Nanobody replacements against elongation factor 1-beta

The site on elongation factor 1-beta from Thermoplasmata posed a mixed chemical problem. Acidic side chains on its strands and loops lay beside phenylalanines, valines, a leucine and a histidine. A binder had to cover the hydrophobic parts while leaving nearby carboxylates with water or hydrogen-bond partners.

Target sequence, possibly a single domain: MAEIYSVYELFPDGDSADVATIAAAVAKAVPAGVEVKKTEVREHVFGLKKVYAEFLLNADDEMIGSKLEDALSGIEGVGSIECVSSTNV

Starting nanobody: QVQLVESGGGLVQPGGSLRLSCVDSRSIISHYQSNWYRQAPGKERELVAALLRFGVTGYADSVKGRFTISRDNAKNTVYLQMRDLKPEDTAVYYCNLESSNRYIEGPWGQGTQVTVSS

This is the structural model for those sequences.
Amino acid sequence: MAEIYSVYELFPDGDSADVATIAAAVAKAVPAGVEVKKTEVREHVFGLKKVYAEFLLNADDEMIGSKLEDALSGIEGVGSIECVSSTNV
Amino acid sequence: QVQLVESGGGLVQPGGSLRLSCVDSRSIISHYQSNWYRQAPGKERELVAALLRFGVTGYADSVKGRFTISRDNAKNTVYLQMRDLKPEDTAVYYCNLESSNRYIEGPWGQGTQVTVSS
Repeated sequence: MAEIYSVYELFPDGDSADVATIAAAVAKAVPAGVEVKKTEVREHVFGLKKVYAEFLLNADDEMIGSKLEDALSGIEGVGSIECVSSTNV
Repeated sequence: QVQLVESGGGLVQPGGSLRLSCVDSRSIISHYQSNWYRQAPGKERELVAALLRFGVTGYADSVKGRFTISRDNAKNTVYLQMRDLKPEDTAVYYCNLESSNRYIEGPWGQGTQVTVSS
């Protein structure tokens, strides 16, 4: 079984977006073949907040990375996502 | 490689206004967080304004309400509109672009000097 450990940051799409609600939505949003290992609200800069999340991906599905990114981008209130690390494990 | 050129600085009286510009023809500025830093003589460089990719802005407390960061994607230019300038705003101002994990792209530019006379 091929597995990838990925780290993402999710940025809200505006000042009114509720980062805690975004963070809570991550576990419900992930596709089959993705395990959420950690979800955390973190400080970014000047009091602006982001969601930090770690995932374990079943890479037997060659599309798993794009499926995850589509799911994360689809969370209400998310303005952008950024993959900050991706490692074969 | 990102190579940013700052401009728009000058000598201004307290209470005055200036608009700084930052341009890089080699990059797509909208793909990054845009930042303005400043460095006064004898002090460390400090971040004063940030513009995130989706337009969320943040400011240091010392400039909040007086400075506005913005971007014109068609001109690939980042701006810092400074109003109600004070002597303590005297510094060299630098822009940069930031990617993931607070990684700053490319070398610092020459900056643009802002001098607020008292």

Residues are numbered sequentially along each chain, not by an antibody scheme. Every structure and effect described here came from computational prediction of the interface, not from measurement.

At the start, the binder's framework residues Leu47 and Ala60, with Ala50 of CDR2, lay against target Phe46. CDR2 also reached the target's Phe11, Asp13, His44, Leu48, Gly79 and Ser80, while CDR1 met His44 and CDR3 met Glu82 and Val84. Each replacement below was made in the binder, on the running best, and compared with it.

Design 1. R102E reversed the charge of a CDR3 arginine that only grazed target His44 and Val45. The design ranked higher and became the running best. Glu102 had no steady target contact, but binder Ser100 gained a hydrogen bond to target Glu9, so the benefit may have come from how the loop settled.

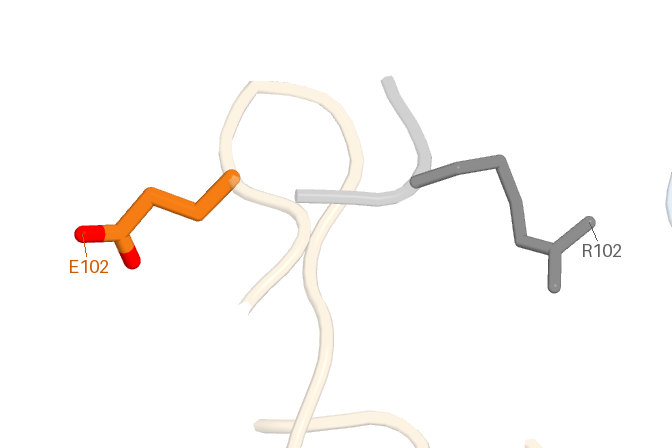
R102E, with the old binder laid onto the new pose and no target residue near enough to draw; close-ups show old side chains gray, new ones orange and target residues blue. Here and below, any dashes link polar atoms that lie close in one sampled model; the text counts only contacts that most of the models share.

Design 2. L52I moved the branch point of a CDR2 leucine that rested on target His44 and Leu48. It ranked lower, and no reliable pose emerged. Isoleucine is similarly hydrophobic, which suggested that leucine's shape mattered.

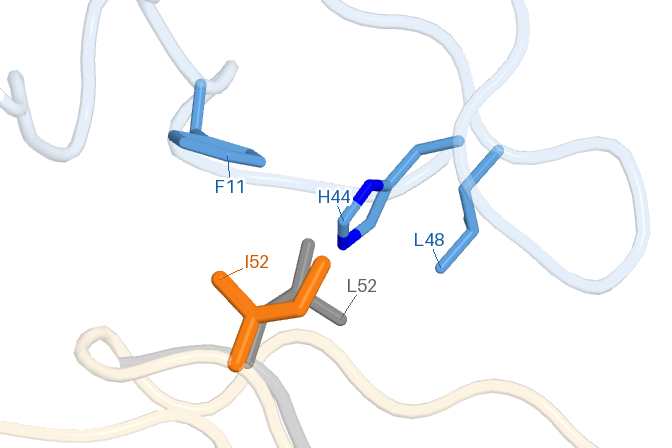
L52I with target Phe11, His44 and Leu48.

Design 3. L52H put a polar ring in place of the same leucine, against target His44 and Leu48. The ranking fell steeply, and the binder could not be placed with confidence. A flat imidazole probably matched this patch poorly in both shape and polarity.

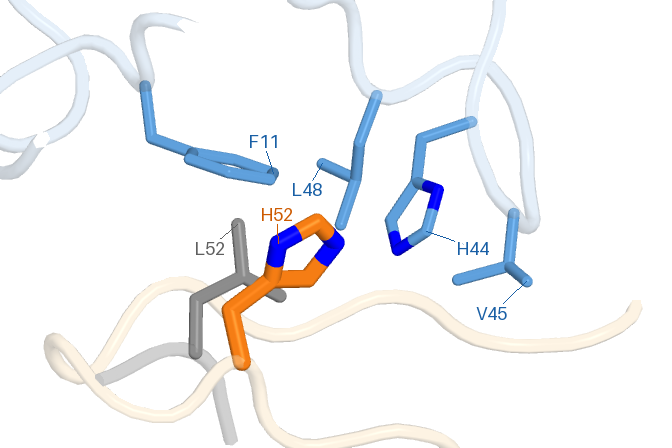
L52H with target Phe11, His44, Val45 and Leu48.

Design 4. Q33N shortened the CDR1 glutamine that lay against target His44 and hydrogen-bonded to it. This design ranked far lower, with an uncertain pose. The amide remained, but with one methylene less it may have fallen short of the histidine.

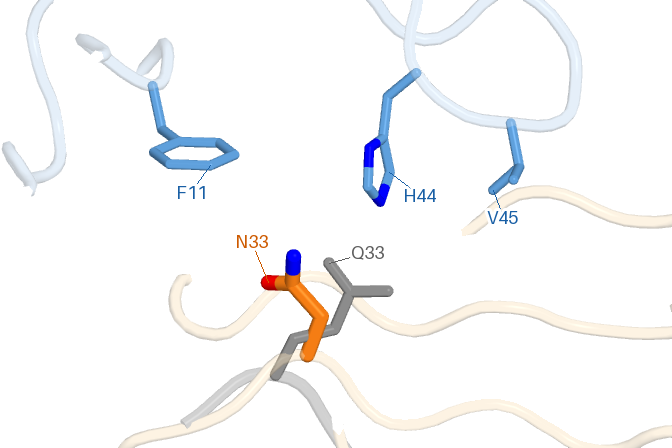
Q33N with target Phe11, His44 and Val45.

Design 5. S100Y enlarged a CDR3 serine that hydrogen-bonded to target Glu9 and Glu82 and also bonded to Glu82 through its backbone. The result ranked lower. Tyr100 lay against target Phe11, His44 and Glu82 but kept none of those bonds, and the added packing apparently did not make up for them.

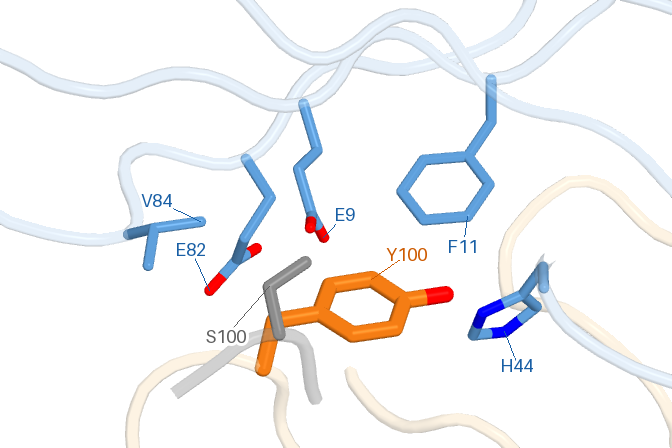
S100Y with target Glu9, Phe11, His44, Glu82 and Val84.

Design 6. S99F placed an aromatic ring where a CDR3 serine had only brushed target Glu82. It ranked lower and gave no dependable pose. There may have been too little room for a larger residue beside the carboxylate.

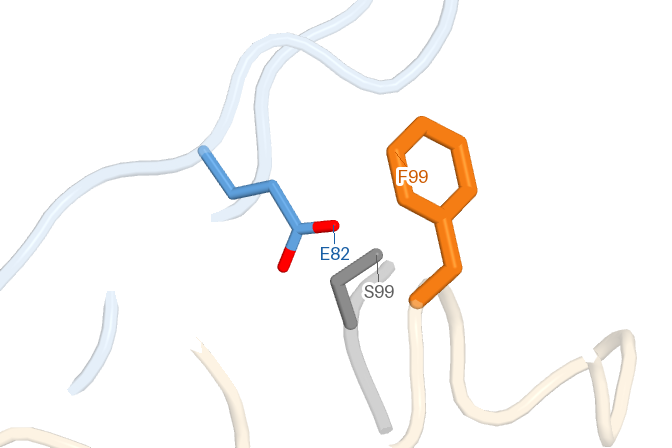
S99F with target Glu82.

Design 7. S100R offered a positive charge in place of the serine bonded to target Glu9 and Glu82. It ranked below the running best. Arg100 lay against Glu82 and bonded to the backbone of target Cys83, but formed no salt bridge and lost the serine's bonds. A short hydroxyl seemed to suit these glutamates better than a long cation.

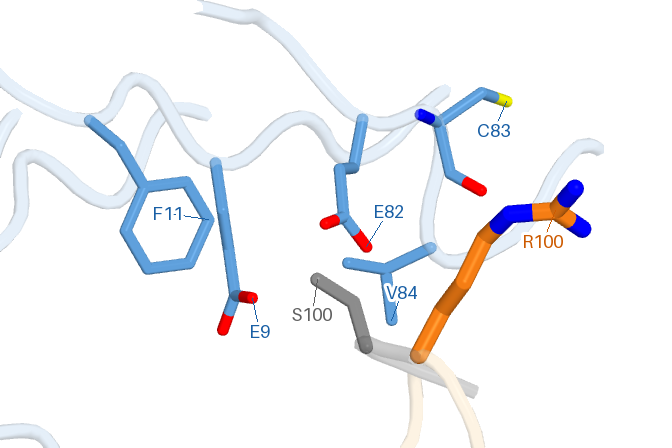
S100R with target Glu9, Phe11, Glu82, Cys83 and Val84.

Design 8. S99D made an acid of the serine at the edge of target Glu82. A much lower ranking followed, with no trustworthy pose. Repulsion between the carboxylates could have added to the cost of replacing a small, neutral residue.

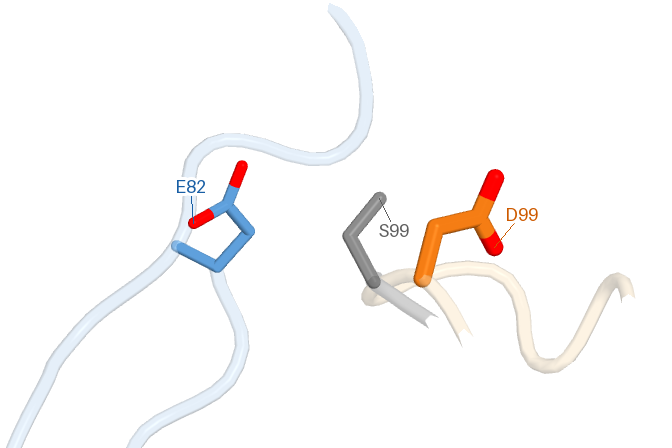
S99D with target Glu82.

Design 9. G106N added a side chain at a CDR3 glycine that had no steady target contact. The design ranked far higher and became the running best, retaining R102E. Asn106 also stayed clear of the target, but binder Glu102 now made a backbone-to-backbone hydrogen bond with target Val84 and packed against Ser85. Replacing the flexible glycine may have favored a loop shape that paired with this strand.

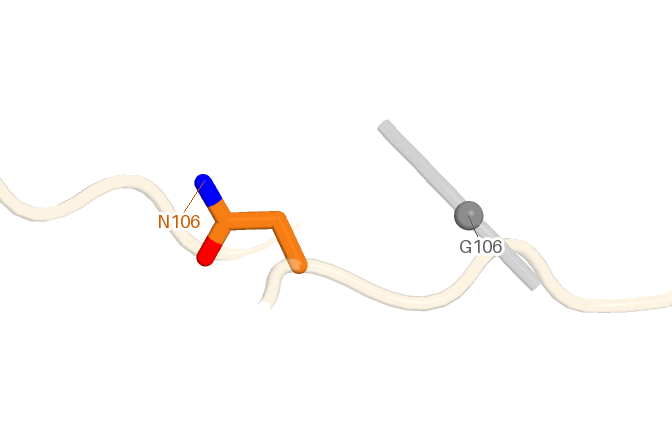
G106N, with the old binder laid onto the new pose and no target residue near enough to draw.

Design 10. R53P replaced a CDR2 arginine that formed a salt bridge with target Glu82. The ranking dropped. Pro53 rested on target Ser80, while binder Ser99 and the backbone of Asn101 picked up hydrogen bonds to Glu82. These probably did not offset the lost charge pair, and proline may also have constrained the loop.

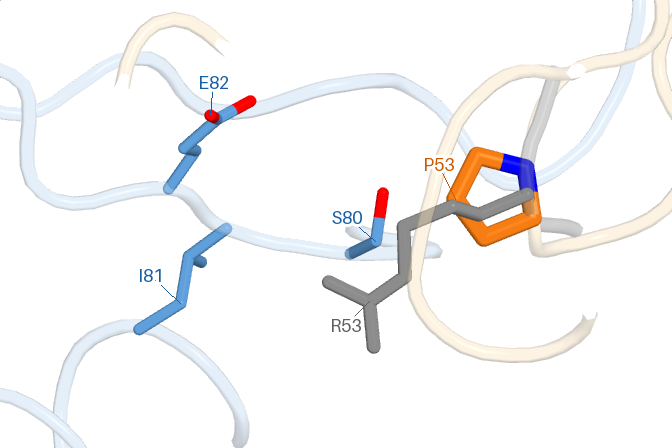
R53P with target Ser80, Ile81 and Glu82.

Design 11. L52P substituted proline for the leucine covering target His44 and Leu48. It ranked far lower, and its placement was uncertain. Proline lacks leucine's reach and restricts the backbone, so it probably failed to provide the same fit.

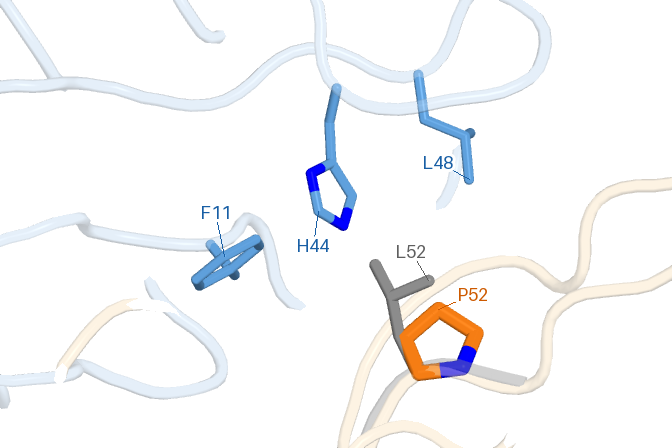
L52P, laid onto the earlier design's pose, with target Phe11, His44 and Leu48.

Design 12. S100Y was tried again, now with Asn106 present, where the serine bonded to target Glu9 and, through its backbone, to Glu82. This time it ranked far lower. Tyr100 packed against target Phe11, His44 and Glu82 and bonded to His44, and binder Tyr103 reached target Ser85. The bonds to the glutamates were again lost, which likely outweighed these additions.

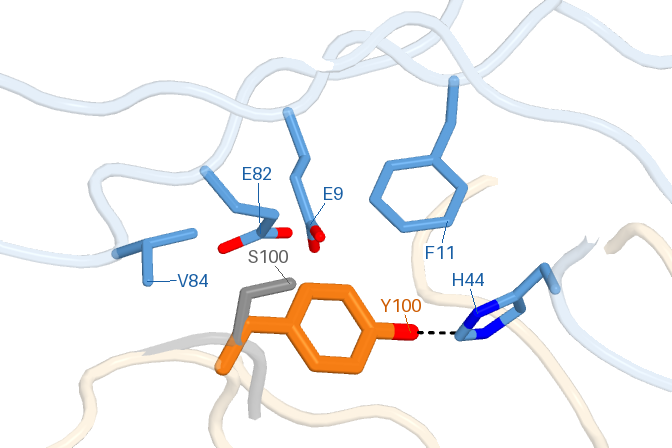
S100Y in the Asn106 background, with target Glu9, Phe11, His44, Glu82 and Val84.

Design 13. N101W introduced a large indole at a CDR3 asparagine that lightly touched target Cys83 and Val84. The design fell far below the running best and had no reliable pose. Bulk here may have disturbed the loop's approach to the strand.

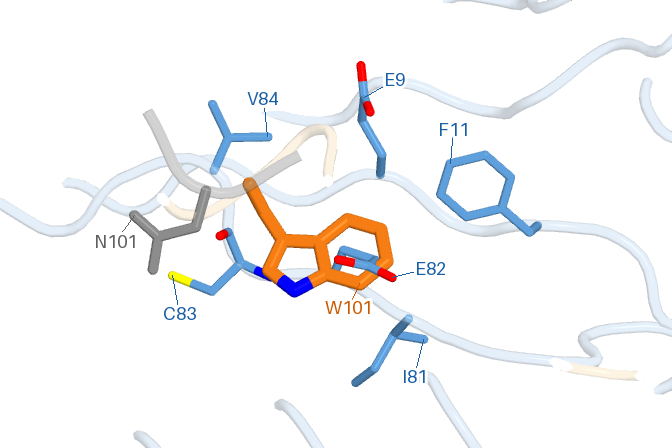
N101W, laid onto the earlier design's pose, with target Glu9, Phe11, Ile81, Glu82, Cys83 and Val84.

Design 14. N101M put a flexible hydrophobic chain at the same asparagine beside target Cys83 and Val84. It ranked lower. Met101 only skimmed target Glu82, Cys83 and Val84, although binder Ser99 gained a bond to Glu82. Like tryptophan, it gave up a compact polar group, apparently without finding useful packing.

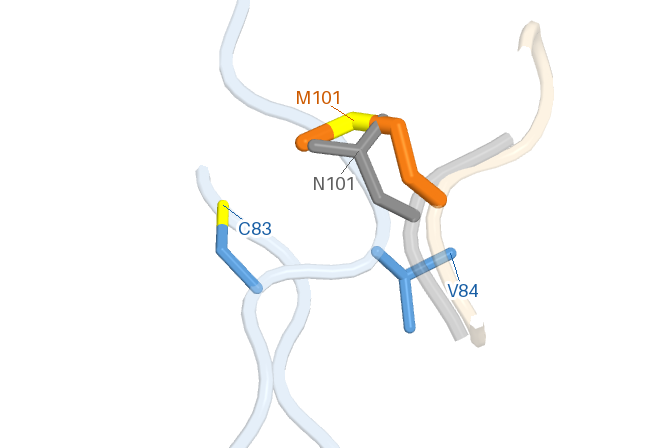
N101M with target Cys83 and Val84.

Design 15. S99D was repeated with Asn106 present, the serine still just touching target Glu82. Once more the ranking was far lower. Asp99 made no steady contact, and target Glu82 lost both its salt bridge to binder Arg53 and its bond to the Ser100 backbone. Binder Phe54 also shifted from target Asp13 to Ser80. The added acid seemed to disrupt the network around Glu82.

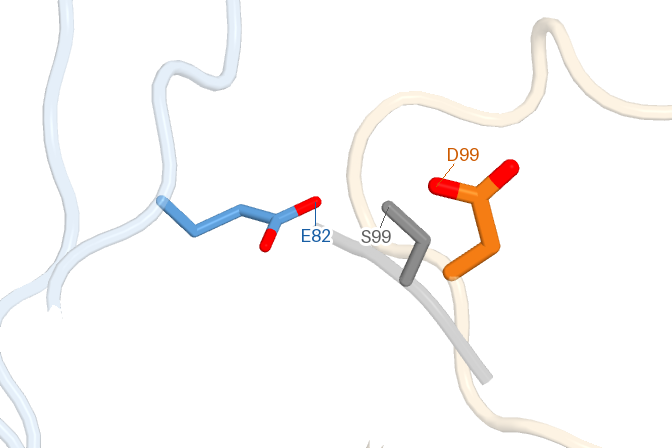
S99D in the Asn106 background, with target Glu82.

Design 16. F54S removed a CDR2 ring that lay against target Asp13 and Gly79. The design ranked higher, so F54S joined R102E and G106N in the running best. Ser54 kept only the Gly79 contact. A small polar residue may have suited this spot by letting Asp13 stay hydrated.

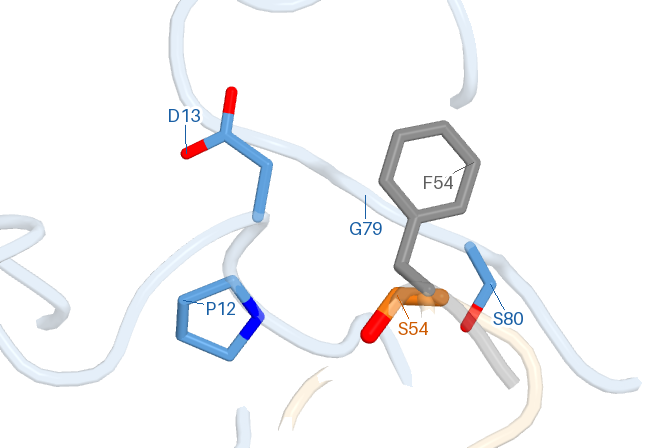
F54S with target Pro12, Asp13, Gly79 and Ser80.

Design 17. Q33E swapped the amide bonded to target His44 for an acid of the same length. The ranking was essentially unchanged, and Gln33 was kept. Glu33 bonded to His44 and packed against it. Binder Glu102 traded its packing on target Ser85 for Val84, and Arg53 stopped packing on Glu82. Set beside Q33N, this suggested that reach mattered more than charge.

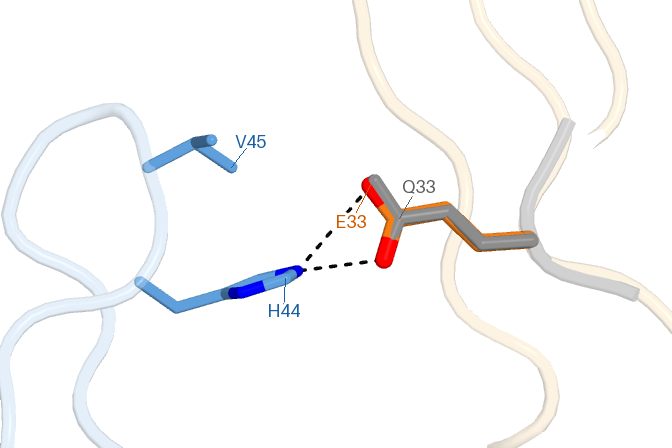
Q33E with target His44 and Val45.

Design 18. S34L enlarged a CDR1 serine with no steady target contact. It ranked about level with the running best and was not carried forward. Leu34 made no steady contact either, which probably explained the lack of effect.

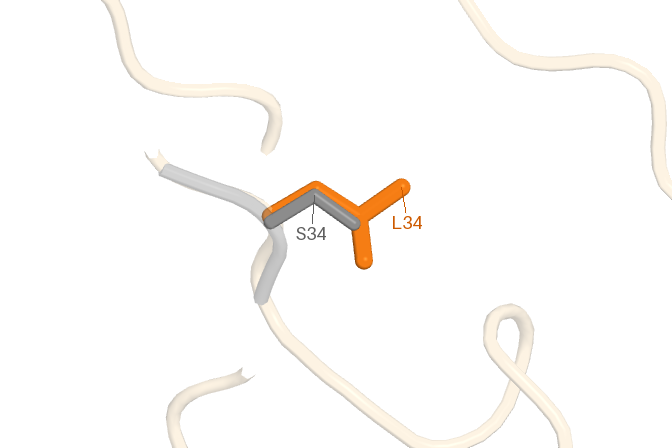
S34L, with no target residue near enough to draw.

Design 19. G58F added a ring at a CDR2 glycine that grazed target Phe46. The design ranked far lower, and no confident placement was found. The ring may have crowded the space where Phe46 met the binder.

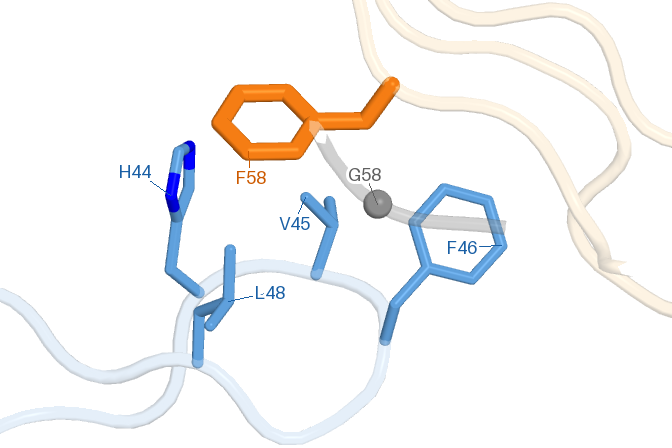
G58F with target His44, Val45, Phe46 and Leu48.

The best design overall was design 16, carrying R102E + G106N + F54S. It ranked far higher than the start, and its interface was predicted with confidence.

Final sequence: QVQLVESGGGLVQPGGSLRLSCVDSRSIISHYQSNWYRQAPGKERELVAALLRSGVTGYADSVKGRFTISRDNAKNTVYLQMRDLKPEDTAVYYCNLESSNEYIENPWGQGTQVTVSS

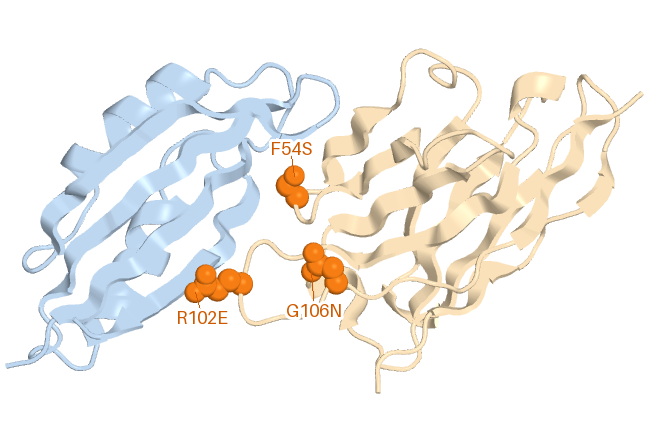
The final complex, with the target pale blue, the binder pale orange and side chains that differ from the start shown as orange spheres.

On the hydrophobic side of the site, the predictions favored a close fit over added bulk. Binder Leu47, Ala50 and Ala60 surrounded target Phe46, and Val56 met Gly14 and Leu48, though none of these binder positions was varied. Leu52, against target His44 and Leu48, outranked every alternative tried, and glycine was preferred to a ring at position 58. Target His44 was best served by a hydrogen-bond partner of glutamine or glutamate length at binder position 33.

On the acidic side, the predictions favored Ser100 bonding to target Glu9 and Glu82, with Arg53 lying against Glu82 and bonding to the Ile81 backbone. Small, neutral polar residues did best at binder positions 54, 99 and 101. Glu102 and Asn106 seemed to help through loop shape, with the Glu102 backbone pairing with target Val84. The replacements to avoid were a shorter side chain at binder position 33, proline at 52 or 53, an acid at 99, and bulky residues at 58 or from 99 to 101.